# Fitting an antibody to an arginine-rich helical surface

How does a binder grip a surface where positive charge and nonpolar side chains lie side by side? The site on this bacterial IraD/Gp25-like domain-containing protein is mostly helical, with arginines scattered among proline, valine, tyrosine and alanine. Arginine is itself mixed in character, with a charged tip on a hydrocarbon stem.

Target sequence: MIAPAAASIPRRAHWQLALGGDGYAQALDDLRQAIAIILTTRRGSDPLRPEFGSDLWRYLDHPIDRARPHLVREVYAAIRRWEPRVKIERVSVDLDEAHHLSIGVHFAAADGLSGLAEVRP

Starting antibody Fv: VH: EVQLVQSGAEVKKPGSSVKVSCKASGYTFTDHDMHWVRQAPGQGLEWIGEIDPEDGVTKYNQKFKDRATLTVDKSTSTAYMELSSLRSEDTAVYYCARLLTNGDAPALDVWGQGTLVTVSS VL: DIQMTQSPSSVSASVGDRVTITCKASQSVVDFLAWYQQKPGKSPKLLIYKGGILGSGVPSRFSDSGSGTDFTLTISSLQPEDFATYFCQQLFEAPYTFGGGTKVEIK

Computed backbone of the complex, before any changes:
Amino acid sequence: MIAPAAASIPRRAHWQLALGGDGYAQALDDLRQAIAIILTTRRGSDPLRPEFGSDLWRYLDHPIDRARPHLVREVYAAIRRWEPRVKIERVSVDLDEAHHLSIGVHFAAADGLSGLAEVRP
Amino acid sequence: EVQLVQSGAEVKKPGSSVKVSCKASGYTFTDHDMHWVRQAPGQGLEWIGEIDPEDGVTKYNQKFKDRATLTVDKSTSTAYMELSSLRSEDTAVYYCARLLTNGDAPALDVWGQGTLVTVSS
Amino acid sequence: DIQMTQSPSSVSASVGDRVTITCKASQSVVDFLAWYQQKPGKSPKLLIYKGGILGSGVPSRFSDSGSGTDFTLTISSLQPEDFATYFCQQLFEAPYTFGGGTKVEIK
Repeated sequence: MIAPAAASIPRRAHWQLALGGDGYAQALDDLRQAIAIILTTRRGSDPLRPEFGSDLWRYLDHPIDRARPHLVREVYAAIRRWEPRVKIERVSVDLDEAHHLSIGVHFAAADGLSGLAEVRP
Repeated sequence: EVQLVQSGAEVKKPGSSVKVSCKASGYTFTDHDMHWVRQAPGQGLEWIGEIDPEDGVTKYNQKFKDRATLTVDKSTSTAYMELSSLRSEDTAVYYCARLLTNGDAPALDVWGQGTLVTVSS
Repeated sequence: DIQMTQSPSSVSASVGDRVTITCKASQSVVDFLAWYQQKPGKSPKLLIYKGGILGSGVPSRFSDSGSGTDFTLTISSLQPEDFATYFCQQLFEAPYTFGGGTKVEIK
């Protein structure tokens, strides 16, 4: 079992850039990327980090109405476990313009940061 | 119409095992996760675990992980719960219950009639 | 594990009364909460889930409210067939725990 490397997860340094402009935008982009990596990494697919990631893959072949509650629960569980600096405010599960599954993670973080991470697993 | 019919009551000695069956009818067996819940006499409900009948993937209440085994037989649309190393505290009514998949949230919408398992010397 | 604390443990009421039952989670379960009715000798029956969706055949006098940690089931006008024990269940994080139950007794 291998824990995530500290450098791959945004750390406290991004909070001190809470002023607007490029520091604030970079902190949000780092959090969006962390969320996307967690949700798109299949649990068990990384031999160096076998517990890292999510079980979203189990539900991707199901009709969206059947899959939605499972996808929502898994998003909350995976992000709470692997990105504790983020509080999820809402999760949306929809089909995009090409009828592919799109998961929107509306989140808040310290210092009034909030944003949306769009993930297409 | 949708029904879960469980096997009959059992009387067991301490240290033995019990296997309760739950036959599903009136719906596509592999479209809904199956949950198992027990209720000791005069007490509340306790979640044992769940199984996805499509691929056999299980999740257990840690309390039962070493003693409970959930399986399915897709050809007969039947779920099974086996509990080993029985103790008197395992005396309870055991229920199977189907997870609702056509709504926006999970709920156990159809329950079996219950199977009384009595553990006594 | 998420603890579900249900209150009161019992309530005695007359036909026509409004009855409320509360369920509190030790941490947020978002809105993944279901309510069940269980009559003596019977299996539980789904009443209501996800903040207002009624189970099959459940009359509209049953409603719920709340999200996060605090949830309430309301029977707006108690009927004789509502004598039962009521349970909440969180379906957010395994183990999917139940509240301790509320026995509703008709005076």

All structures and outcomes here are computed, so experiments might tell a different story. Binder residues are marked HC (heavy chain) or LC (light chain), and numbering runs sequentially along each chain. Each trial edits the parent, the best design so far.

## Trial 1: LC F32→W

LC F32, in CDR-L1, lies against target P69, V72 and R73. Tryptophan is predicted to be advantageous and is carried forward.

It covers the same residues, perhaps more fully. Elsewhere, LC F92 gains a backbone hydrogen bond to target R73. Salt bridges also shift: HC D33 and D52 replace HC D31 as partners of target R66, and HC D52 and D55 release target R58.

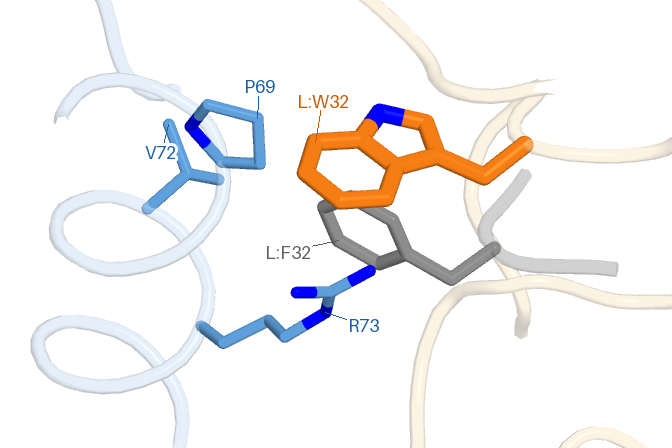
LC F32→W beside target P69, V72 and R73, with the old side chain gray, the new one orange and target residues blue. In every panel, a dashed line is a polar contact in that particular model; the text counts only contacts that most of the models share.

## Trial 2: LC G51→A and LC E93→W

LC G51, in CDR-L2, has no lasting target contact, while LC E93, in CDR-L3, forms a salt bridge with target R80. Predicted affinity increases greatly, and both edits join the parent.

LC A51 still makes no steady contact. LC W93 trades the salt bridge for packing against target Y76 and A77, and LC F92 now also rests on target V72 and R73. Broader nonpolar burial is a plausible cause, though this trial cannot separate the edits.

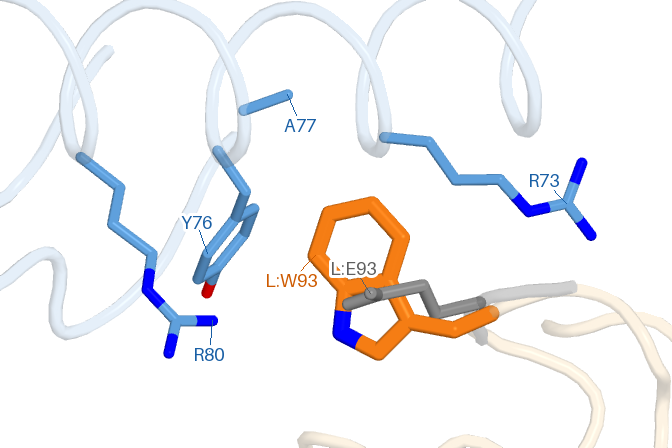
LC E93→W with target R73, Y76, A77 and R80.

## Trial 3: HC L108→W

HC L108, in CDR-H3, does not engage the target. The edit is predicted to be tolerated, without gain, so the parent stays. Tryptophan finds no partner either, which probably explains why its bulk adds nothing.

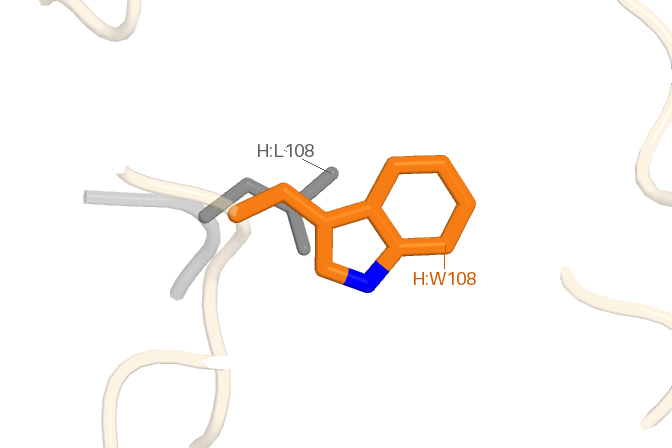
HC L108→W, with no target residue near enough to draw.

## Trial 4: LC W32→F

LC W32 covers target P69, V72 and R73. Restoring phenylalanine is predicted to be severely damaging, and tryptophan remains.

The variant cannot be placed reliably on the target, so its contacts are unknown. The direction agrees with trial 1, suggesting that the smaller ring serves this patch less well.

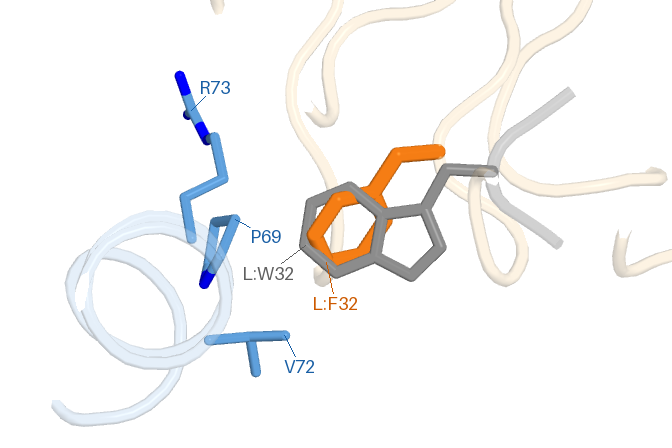
LC W32→F with target P69, V72 and R73.

## Trial 5: HC N102→H

HC N102, in CDR-H3, lacks a consistent target partner. Predicted affinity is essentially unchanged, and the edit is dropped. Histidine is likewise unengaged, so the target probably senses little difference between these polar side chains.

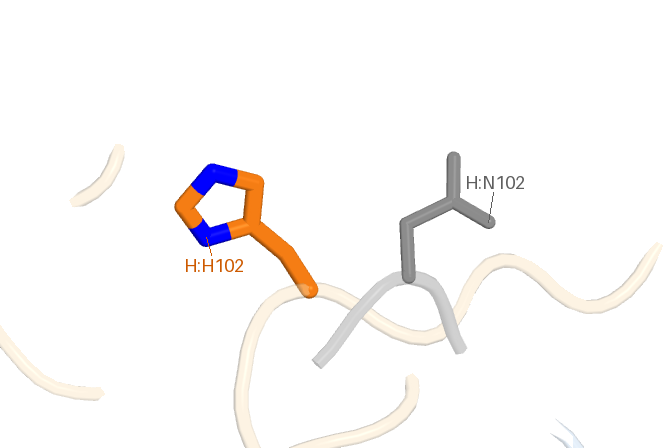
HC N102→H, with the old binder laid onto the new pose and no target residue close enough to draw.

## Trial 6: HC D52→L and HC D55→E

In CDR-H2, HC D52 forms a salt bridge with target R66, and HC D55 grazes target H62. Together the edits are predicted to destabilize the complex sharply, and neither is kept.

No dependable bound arrangement emerges. Leucine cannot pair with arginine's charge, which may explain the loss, but the longer acid at HC position 55 could also contribute.

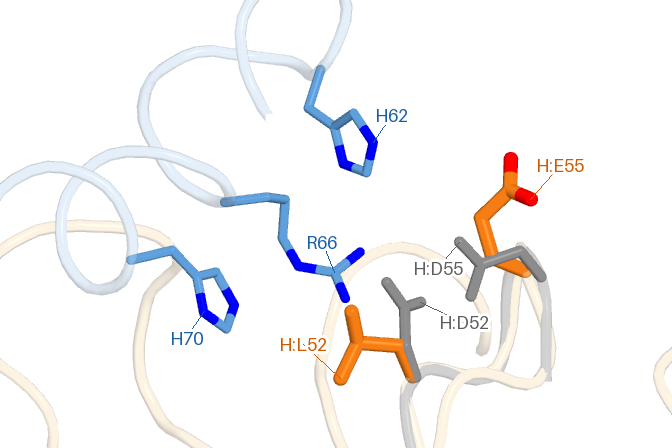
HC D52→L and D55→E laid onto the parent's pose, with target H62, R66 and H70.

## Trial 7: HC T101→V

HC T101, in CDR-H3, brushes target D65 and R66. Valine is expected neither to help nor to hurt, and the parent stands.

With a methyl replacing the hydroxyl, the residue packs against target P69. The similar shapes may simply exchange one modest contact for another.

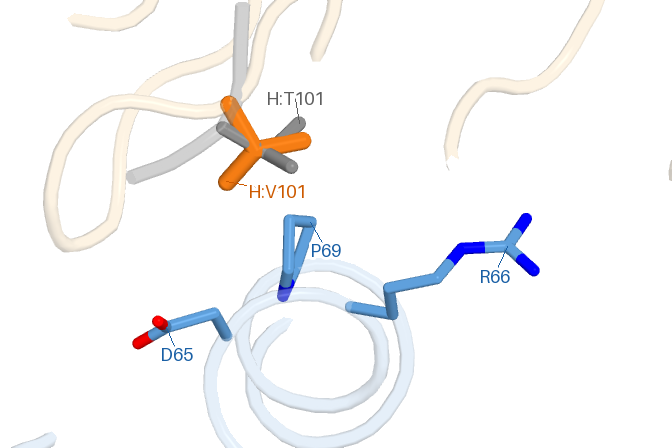
HC T101→V with target D65, R66 and P69.

## Trial 8: HC L99→E

HC L99, also in CDR-H3, has no persistent contact with the target. The glutamate variant is predicted to bind better and becomes the parent.

HC E99 makes no steady contact either, and HC K59 now sits near target R73, a pairing of like charges. These contacts do not explain the gain, although extra negative charge might favor this arginine-rich site from a distance.

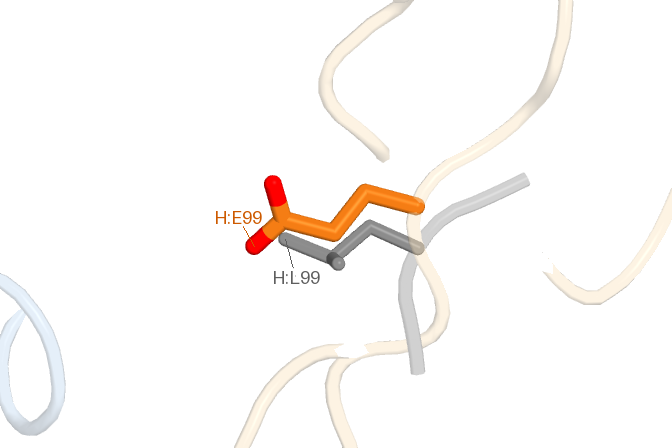
HC L99→E, with no target residue within drawing range.

## Trial 9: LC W32→F

With HC E99 present, LC W32 still rests on target P69, V72 and R73. Predicted affinity decreases steeply with phenylalanine, so the reversal is discarded.

LC F32 retains target V72 and R73 but loses P69, and LC F92 loses its backbone hydrogen bond to target R73. The larger ring may both reach the proline and help seat CDR-L3.

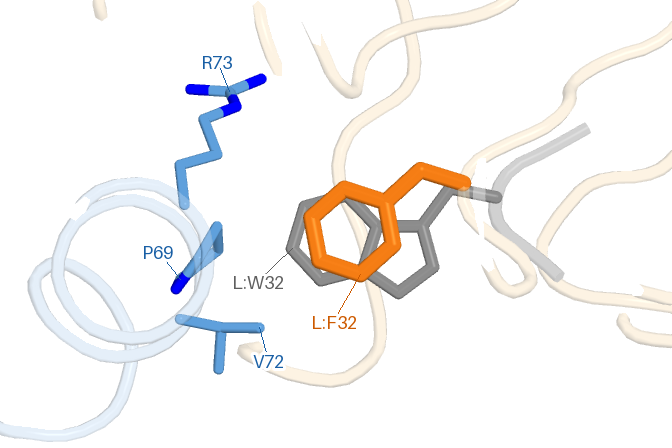
LC W32→F beside target P69, V72 and R73.

## Trial 10: LC W93→E

LC W93 now lies across target Y76, A77 and R80. Returning to glutamate is expected to hurt, and tryptophan stays.

The salt bridge to target R80 returns, but the tryptophan's packing disappears, as does that of LC F92 against target R73. This isolates one edit from trial 2 and suggests that broad packing is worth more here than a charge pair.

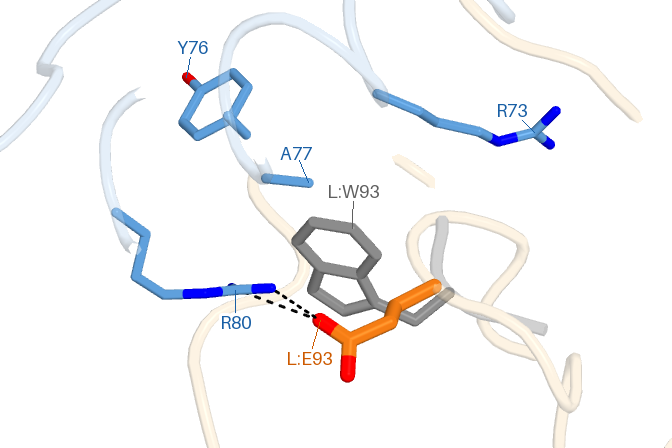
LC W93→E with target R73, Y76, A77 and R80.

## Trial 11: LC V30→L

LC V30, in CDR-L1, leans on target Y76. Leucine is predicted to be tolerated but brings no advantage and is not adopted.

It touches the same tyrosine, while HC D33 gains a hydrogen bond to target H70. Either aliphatic side chain appears sufficient.

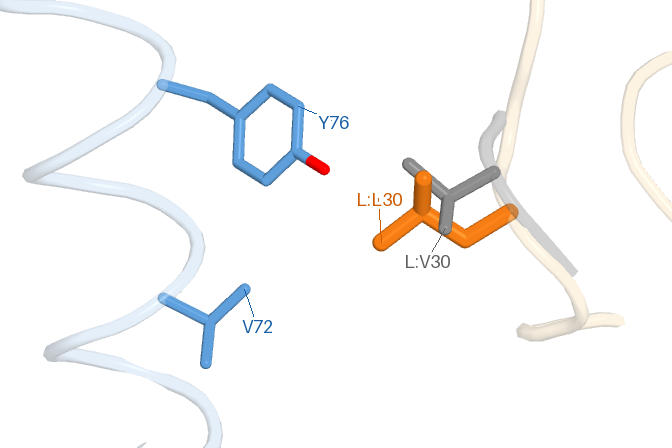
LC V30→L with target V72 and Y76.

## Trial 12: LC W32→Y

LC W32 spans target P69, V72 and R73. The tyrosine variant is predicted to bind about equally well, leaving the parent unchanged.

Tyrosine preserves these contacts, including the proline that phenylalanine loses in trial 9. Both tyrosine and tryptophan extend farther than phenylalanine and carry a polar group, and either property could matter.

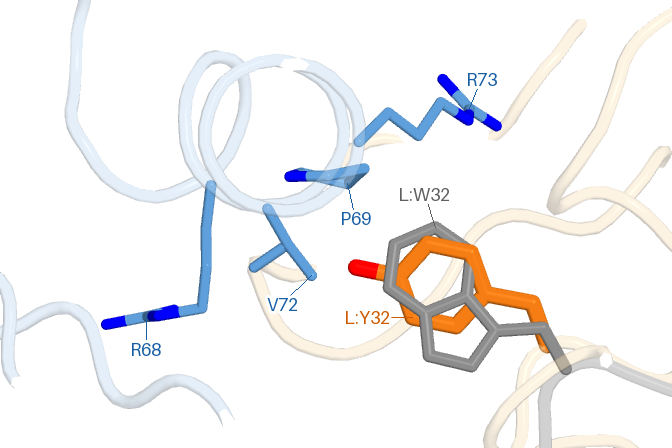
LC W32→Y with target R68, P69, V72 and R73.

## Trial 13: HC D104→L and LC V30→T

HC D104, in CDR-H3, makes glancing contact with target R68, and LC V30 meets target Y76. The pair is predicted to be highly damaging and is set aside.

The modelled complex is too uncertain to read contacts from. Removing an acid near arginine could be costly, as could putting a hydroxyl into a nonpolar contact, but neither edit is tested alone.

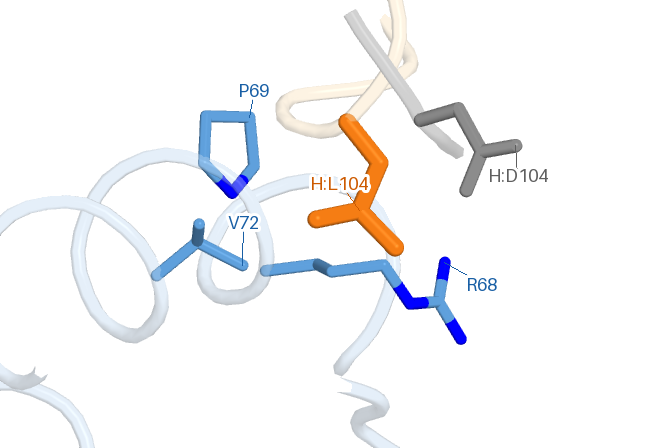
HC D104→L laid onto the parent's pose, with target R68, P69 and V72.

## Trial 14: LC F92→L

LC F92, in CDR-L3, contacts target V72, R73 and Y76 and makes a backbone hydrogen bond to that arginine. With leucine the design is predicted to bind worse, so phenylalanine is retained.

LC L92 loses target V72 and the hydrogen bond. LC W93 slips off target A77, and HC T30 loses its backbone bond to target R66. In exchange, HC D33, E99 and T101 engage target H70, R73 and P69 respectively, and HC K59 is no longer near target R73. These gains apparently cannot replace the fit around the aromatic ring.

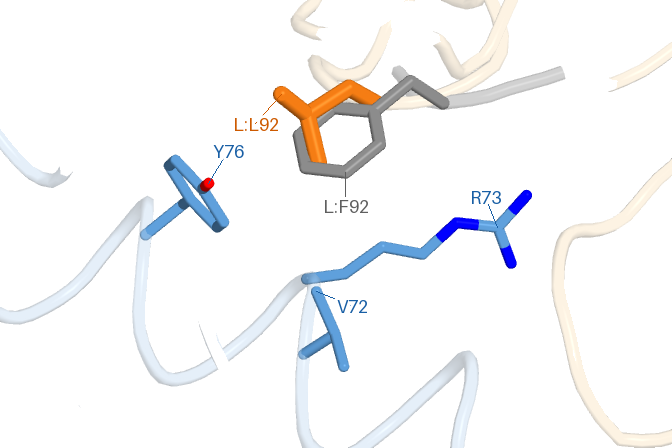
LC F92→L with target V72, R73 and Y76.

## Trial 15: LC Q27→K and LC L91→V

LC Q27, in CDR-L1, hydrogen-bonds to target R80, while LC L91, in CDR-L3, makes a backbone hydrogen bond to target R73. The edits are predicted to destabilize the complex strongly, and both are rejected.

LC K27 places positive charge beside target R80, whereas LC V91 keeps the backbone bond. Repulsion is a likely contributor, though valine could also alter packing within the antibody.

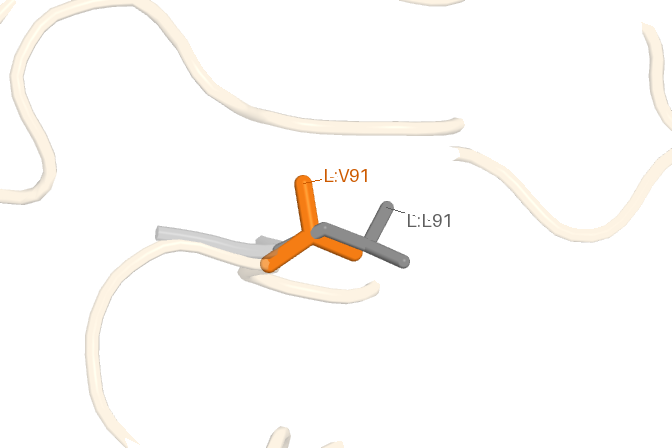
LC L91→V, with no target residue close enough to show.

## The final design

The best design overall is the parent from trial 8: VH: EVQLVQSGAEVKKPGSSVKVSCKASGYTFTDHDMHWVRQAPGQGLEWIGEIDPEDGVTKYNQKFKDRATLTVDKSTSTAYMELSSLRSEDTAVYYCARELTNGDAPALDVWGQGTLVTVSS VL: DIQMTQSPSSVSASVGDRVTITCKASQSVVDWLAWYQQKPGKSPKLLIYKAGILGSGVPSRFSDSGSGTDFTLTISSLQPEDFATYFCQQLFWAPYTFGGGTKVEIK

It carries HC L99→E together with LC F32→W, G51→A and E93→W. It is predicted to bind far better than the start, with moderate confidence in the modelled interface.

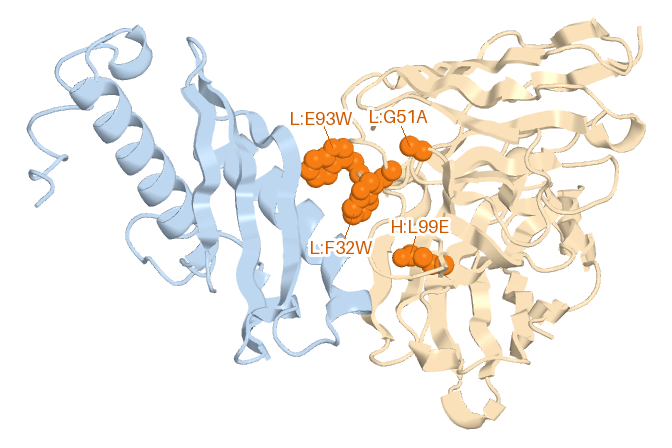
The whole final complex, with the target pale blue, the binder pale orange and side chains that differ from the start as orange spheres.

## What this target wants from a binder

The predictions favor light-chain aromatics laid along the target helix: tryptophan or tyrosine at LC 32 over target P69, V72 and R73, phenylalanine at LC 92 over target V72, R73 and Y76, and tryptophan at LC 93 over target Y76, A77 and R80. Valine or leucine suits LC 30.

On the heavy chain they favor acids, with HC D33 and D52 pairing with target R66, and glutamate at HC 99 despite its lack of steady contact. The edits tried at HC 101, 102 and 108 offer no predicted gain.

They disfavor phenylalanine at LC 32, leucine at LC 92 and glutamate at LC 93. Removing acids near target R66 or R68, or adding positive charge beside target R80, also looks risky, although that evidence comes only from paired edits.